# Nanobody substitutions against a bacterial Pleckstrin homology domain-containing protein

Our target was a bacterial Pleckstrin homology domain-containing protein from Candidatus Doudnabacteria.

Target sequence: MNIDNEHWEQLKENLNGKFEIIEDTTEDLMMDTGEGEIKSGEQNVLIVKTPMGEIKVVREVKPKVLDKKTIFSHRQGQSAQTEYKFSATEKTYKLRLYKQDDMGEWQELNEESLKGMI

Starting nanobody, numbered sequentially along the chain: QVQLVESGGGLVQAGGSLRLSCTASGYTDDDLVFAWYRQAPGKERELVAAILSTGDTRYADSVKGRFTISRDNTKNTVSLQMDSLKPEDTAVYYCNAFGIEFGDLWVYMFWGQGTQVTVSS

A model of the two together, with the target as the first chain:
Amino acid sequence: MNIDNEHWEQLKENLNGKFEIIEDTTEDLMMDTGEGEIKSGEQNVLIVKTPMGEIKVVREVKPKVLDKKTIFSHRQGQSAQTEYKFSATEKTYKLRLYKQDDMGEWQELNEESLKGMI
Amino acid sequence: QVQLVESGGGLVQAGGSLRLSCTASGYTDDDLVFAWYRQAPGKERELVAAILSTGDTRYADSVKGRFTISRDNTKNTVSLQMDSLKPEDTAVYYCNAFGIEFGDLWVYMFWGQGTQVTVSS
């Protein structure tokens, strides 16, 4: 699913005309490299009030990963490190949906779960 | 493109029953979620009940045990059976339907014009 910036804004306009949007935020995505965290992208988060309850809609935006390699250390007590190479221009997008369970925790919906709700 | 036609409203005494009906026309896909909302004078519109294409249901706490939502997918009809009616159930009741295009989560939503339900004490 290609939810680029234009399609994301159109989705938000469509939802806002139909349901109450109760949260609309942007957060950094972080990636663990074994030696610390680096920013790996962003996510956009909507929380929407629907007849089916509150639904969280998340769009993850990340640079395309071009290469991934593991760097091993000869020194005792040091762990392996992962080195990533990212595209300067290409992006990947992922759309995730969540619904609150009876405990108030967000549970991710897959395509089958979403079809069951509709 | 989709039209919702409501029926079954009216005046009833407290403790009585009514059955609301809503038929969707102009749509051939049965992936719609149907819901009933109501709005009393001076209040915001509130969800009463919803039913998924799977048959799963959801109810407002104030109507649980008294109201039953059901659907007939062969006729694209949703019904709300309202039993043990109380004066506080007096409102305009609106049929609502929506569908979602899975590829981009585009929501299609339709409203009926509403039907009055009046419960006298």

Every structure and binding effect here is a computed, presumably reasonable guess, and none was measured.

## 1. p.Phe102Gly

We begin in the nanobody's CDR3, where Phe102 rested against target Leu114 and Lys115. With glycine there, the design ranked far worse than the baseline, our starting sequence. No reliable pose emerged. Glycine removes the ring and loosens the backbone, and either could have mattered.

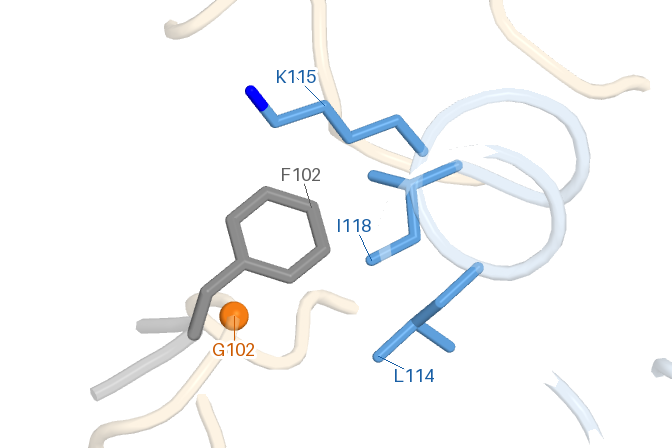
p.Phe102Gly laid onto the earlier pose near target Leu114 and Lys115, with the old side chain gray, the new orange and target residues blue. The close-ups each come from a single predicted structure, whose polar contacts are dashed; the text follows the consensus of the predictions, so the two can differ.

## 2. p.Phe102Tyr + p.Trp106Gly

This round added a hydroxyl to that same ring and removed CDR3 Trp106, which lay against Gln10 and Asn14 on a target helix. The pair underperformed in silico. Its placement was uncertain, and we cannot divide the blame between the substitutions.

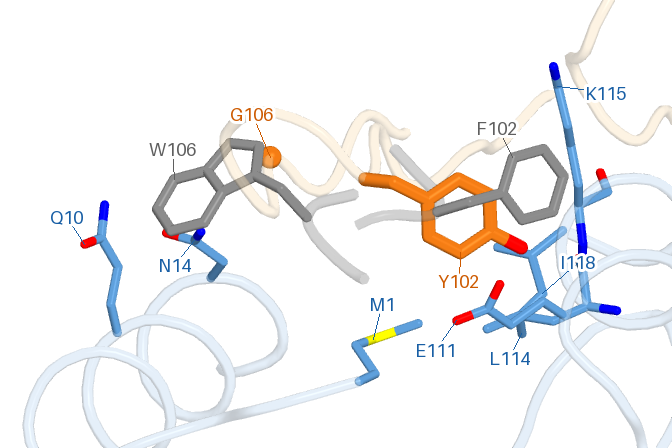
p.Phe102Tyr + p.Trp106Gly, with target Gln10, Asn14, Leu114 and Lys115.

## 3. p.Phe102Tyr + p.Met109Glu

Tyrosine at 102 returned, now with glutamate replacing CDR3 Met109, which touched target Lys18 and Phe19. The combination was predicted to be severely damaging and gave no dependable pose. A charge beside Phe19 may have been costly, although tyrosine, shared with the previous round, was also a suspect.

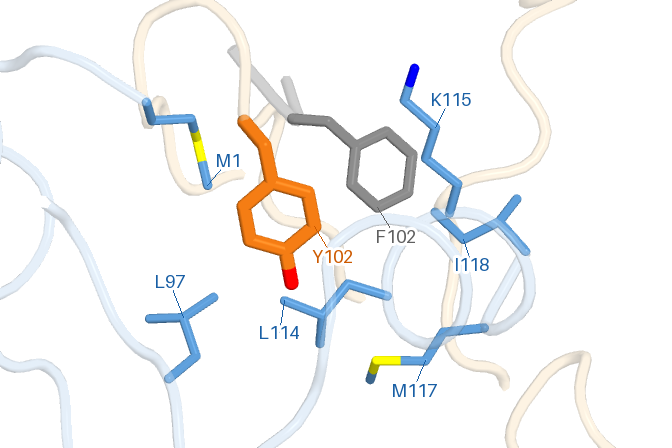
p.Phe102Tyr near target Leu114, Lys115 and Ile118.

## 4. p.Val107Asn

Val107, in CDR3, contacted target Lys18 and Phe19 and hydrogen-bonded through its backbone to Asn14. Asparagine ranked worse. The model could not settle on a pose, but a polar amide plausibly made a poor partner for the phenylalanine ring.

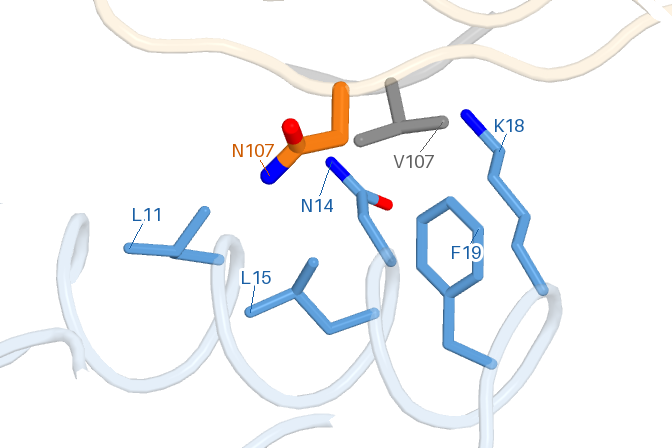
p.Val107Asn among target Asn14, Lys18 and Phe19.

## 5. p.Gly103Tyr + p.Leu105Pro

In CDR3, Gly103 only grazed target Met1 and Ile3, while Leu105 sat on a hydrophobic patch of Leu11, Leu95 and Leu97. Tyrosine and proline together outperformed the baseline in silico, and both were carried forward.

The pose shifted. Tyr103 packed against target Met1 and Ile3, while Pro105 met His7, Gln10 and Leu11 and made a backbone hydrogen bond to Asn14, a bond that nanobody Val107 lost. Nanobody Phe102 left Leu114 and took over the leucine patch. Added nonpolar contact and a stiffer loop may both have helped.

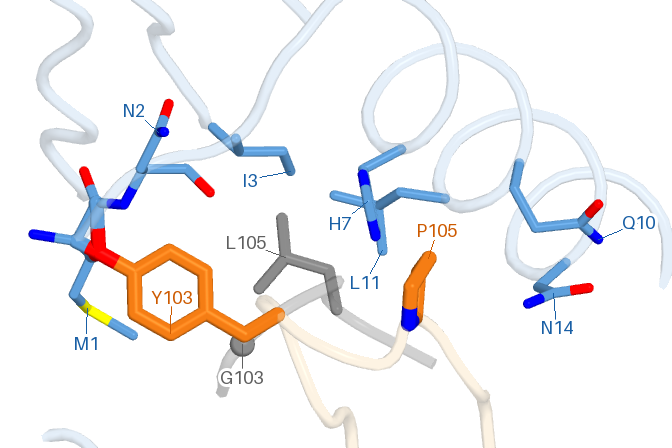
p.Gly103Tyr + p.Leu105Pro with target Met1, Ile3, His7, Gln10, Leu11 and Asn14, the old binder laid onto the new pose.

## 6. p.Phe98Ile + p.Tyr103Arg

CDR3 Phe98 touched target Phe19 and Pro51, and Tyr103 covered Met1 and Ile3. Replacing both aromatics ranked worse. Ile98 kept the same partners, but Arg103 merely brushed the target, and framework Tyr37 lost target Pro51. A charged side chain probably suited Met1 and Ile3 poorly, though isoleucine may have contributed.

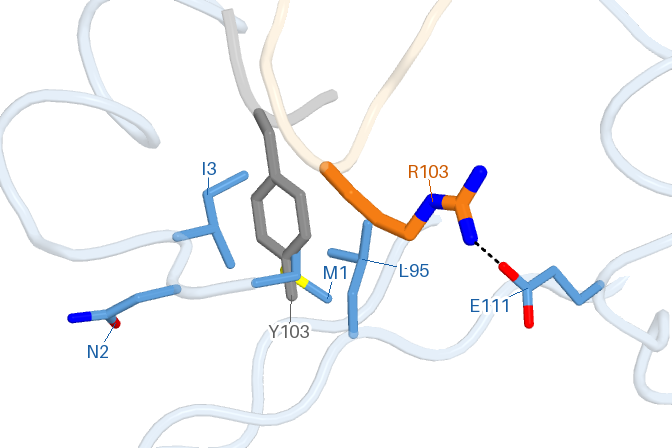
p.Tyr103Arg near target Met1, Ile3 and Glu111.

## 7. p.Ser53Arg + p.Phe102Leu

CDR2 Ser53 skimmed target Lys115 and Gly116, while Phe102 engaged Leu11, Val57, Leu95, Leu97 and Ile118. This pair was predicted to be tolerated, with no real gain, so the baseline stayed.

Arg53 found no lasting partner. Leu102 kept those contacts except Ile118 and hydrogen-bonded through its backbone to target His7, while nanobody Glu101 gained a salt bridge to Lys115. In this pose, the patch apparently accepted an aliphatic side chain too.

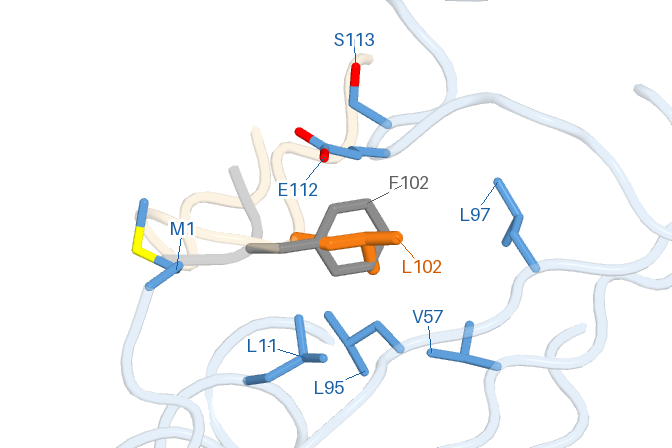
p.Phe102Leu beside target Leu11, Val57, Leu95 and Leu97.

## 8. p.Leu32Tyr + p.Tyr103Gly

CDR1 Leu32 had no steady contact, whereas Tyr103 lay on target Met1 and Ile3. The variant underperformed in silico. Tyr32 also stayed clear of the target, Gly103 hardly reached Met1, and hydrogen bonds to the backbones of target Thr50 and Met117 disappeared. Losing the ring at 103 was the likelier cause, though it was not tested alone.

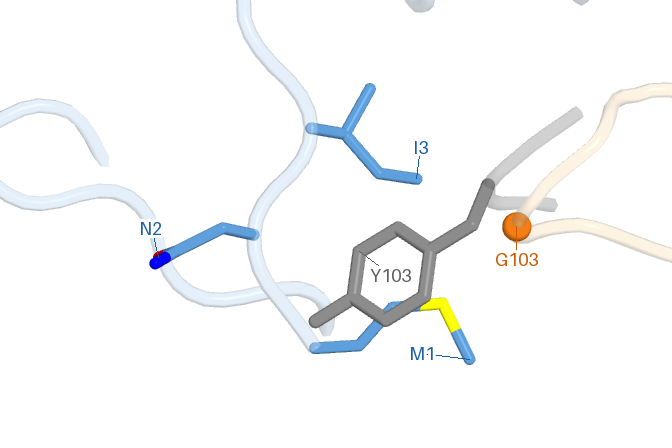
p.Tyr103Gly next to target Met1, Asn2 and Ile3.

## 9. p.Arg58Trp + p.Gly99Ile

Now to CDR2, where Arg58 hydrogen-bonded to the backbone of target Thr50 and Pro51 and leaned on Met52 and Gly53. CDR3 Gly99 scarcely touched target Met117. These substitutions were predicted to be damaging, and no trustworthy pose resulted. Tryptophan may have been unable to reproduce those bonds, or isoleucine may have crowded the loop.

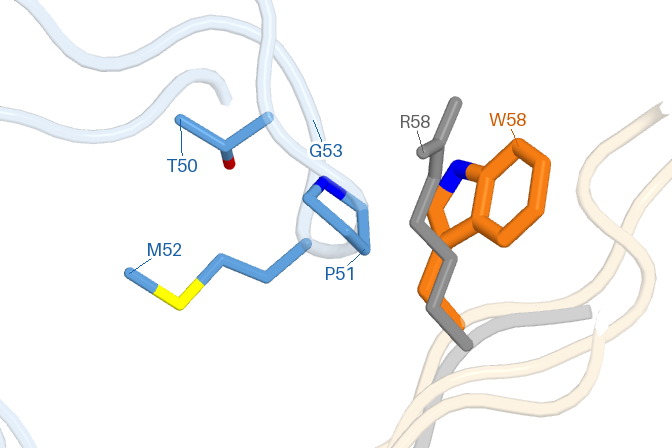
p.Arg58Trp at the target loop from Thr50 to Gly53.

## 10. p.Asp31Pro + p.Tyr103Met

CDR1 Asp31 contacted target Lys115, and Tyr103 still rested on Met1 and Ile3. With proline and methionine in their places, the design ranked far worse. Its docking was unresolved. Proline might have distorted CDR1, or flexible methionine might have been a poor stand-in for a flat ring.

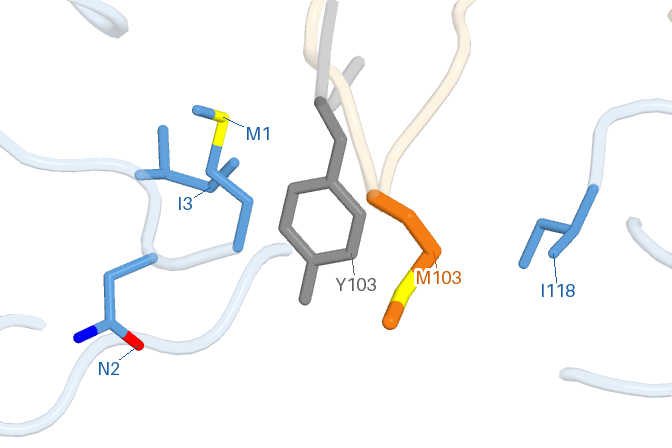
p.Tyr103Met alongside target Met1 and Ile3.

## 11. p.Ser53Gly + p.Arg58Gly

Two CDR2 residues became glycine: Ser53, at the fringe of target Lys115 and Gly116, and Arg58, which held the Thr50 to Gly53 loop. In silico, this underperformed by a wide margin. No convincing complex formed, perhaps because the arginine's hydrogen bonds were gone and CDR2 became more flexible.

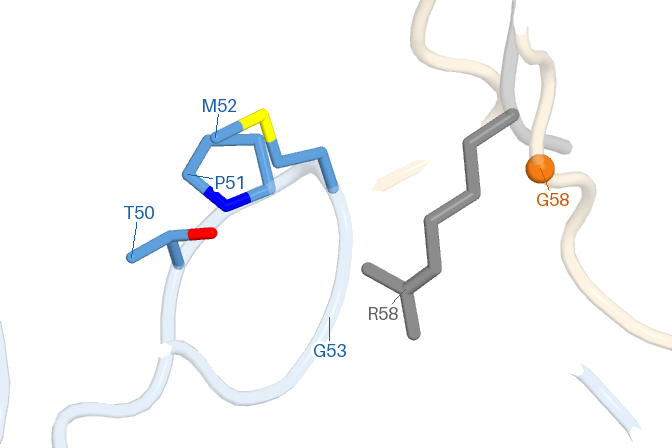
p.Arg58Gly facing target Thr50, Pro51, Met52 and Gly53.

## 12. p.Thr54Asn + p.Phe98Leu

CDR2 Thr54 made only glancing contact with target Glu112, while Phe98 pressed on Phe19 and Pro51. The prediction for this pair was heavily damaging, with the pose left in doubt. Leucine may have fitted those two rings less well than phenylalanine, but we cannot exclude an effect of asparagine.

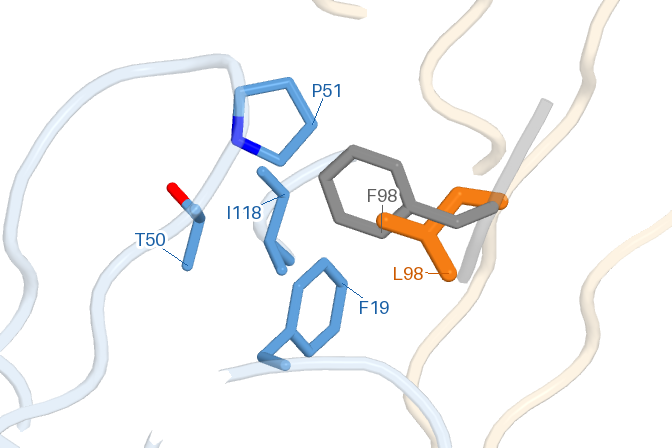
p.Phe98Leu near target Phe19 and Pro51.

## 13. p.Val33Ala

CDR1 Val33 packed against target Met52 and Met117. Trimming it to alanine ranked far better, and this became the baseline.

Ala33 had no steady target contact. Nanobody Val107 gained target Phe19, but contacts with Lys115 and the backbones of Thr50 and Met117 were lost. The contacts do not explain the gain; perhaps the branched valine had hindered seating.

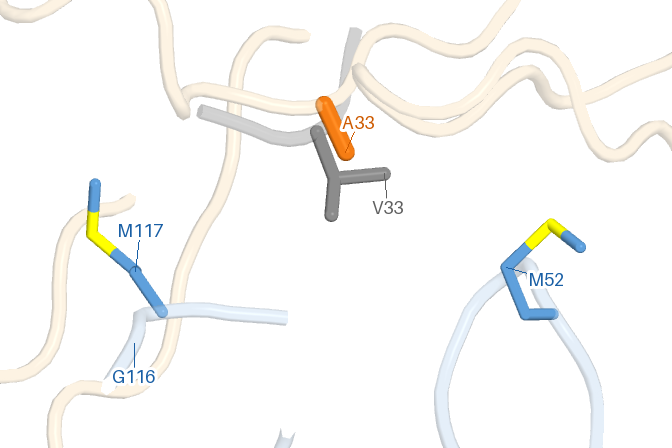
p.Val33Ala near target Met52 and Met117.

## 14. p.Arg58Asn

We return to Arg58, now bonded to the backbone of target Pro51 and touching Met52 and Gly53. Asparagine ranked about level and was not adopted. It preserved the Pro51 bond and the Met52 contact, suggesting that hydrogen bonding mattered more here than positive charge.

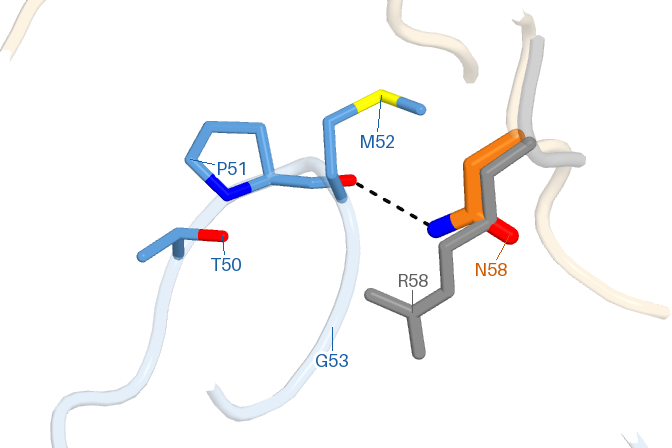
p.Arg58Asn beside target Pro51, Met52 and Gly53.

## 15. p.Leu52Ala + p.Trp106Ile

The nanobody's CDR2 Leu52 contacted the target's Met52, and CDR3 Trp106 by now only brushed target Asn14. Shrinking both was predicted to be advantageous, and both entered the baseline.

Ala52 and Ile106 kept those same contacts. Nanobody Arg58 regained its bond to target Thr50 but lost Gly53, and Ile100 lost a backbone bond to Ile118. Less bulk may have eased the fit, though neither substitution can be credited alone.

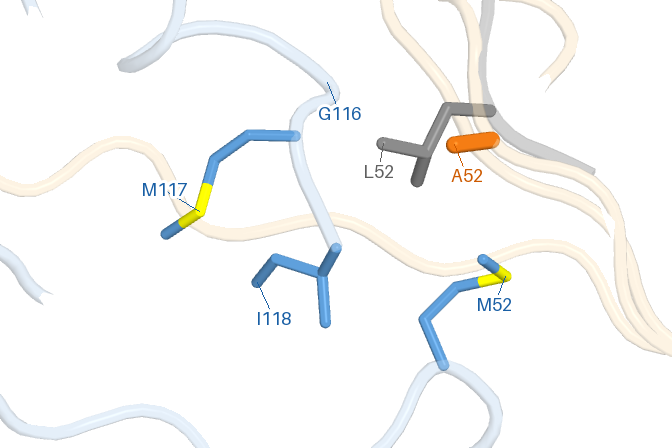
p.Leu52Ala near target Met52, Met117 and Ile118.

## 16. p.Ala52Phe + p.Met109Arg

Nanobody Ala52 sat against target Met52, and Met109 against Lys18 and Phe19. Phenylalanine and arginine ranked far worse, with no credible pose. The ring may have crowded target Met52, or arginine may have been repelled by Lys18.

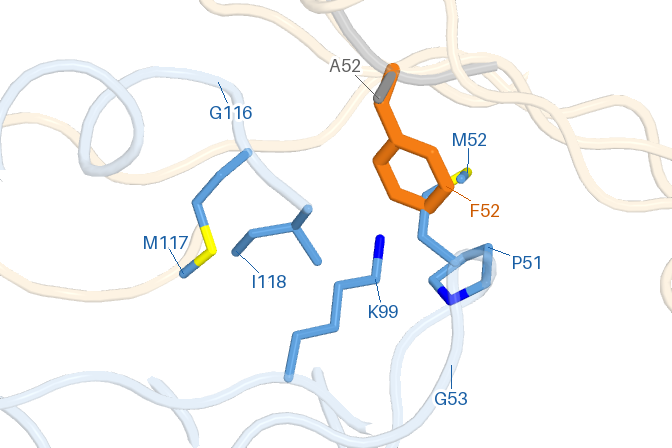
p.Ala52Phe laid onto the earlier pose near target Pro51, Met52 and Met117.

## What the predictions favored

The best design came from round 15 and carried p.Val33Ala + p.Leu52Ala + p.Gly103Tyr + p.Leu105Pro + p.Trp106Ile. It ranked far better than the start, with a confidently predicted interface.

Final sequence: QVQLVESGGGLVQAGGSLRLSCTASGYTDDDLAFAWYRQAPGKERELVAAIASTGDTRYADSVKGRFTISRDNTKNTVSLQMDSLKPEDTAVYYCNAFGIEFYDPIVYMFWGQGTQVTVSS

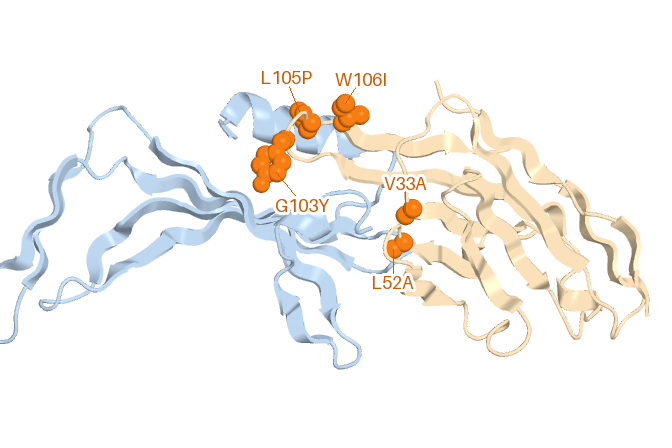
The final complex, target pale blue and nanobody pale orange, with side chains that differ from the start as orange spheres.

The predictions favored a largely hydrophobic CDR3. That meant phenylalanine or leucine at 102 for the target's Leu11, Val57, Leu95 and Leu97, tyrosine at 103 for Met1 and Ile3, and proline at 105 against the helix. Nanobody Phe98, Ile100, Val107 and Met109 surrounded target Phe19.

At the target's Pro51 and Met52, they favored packing from framework Tyr37 and Leu47, small residues at nanobody positions 33 and 52, and arginine or asparagine at 58 to bond to the target backbone.

They argued against glycine at 102 and asparagine at 107. On the weaker evidence of paired substitutions, they also discouraged a charge at 109, bulk at 52, tryptophan or glycine at 58, and giving up the rings at 98 and 103.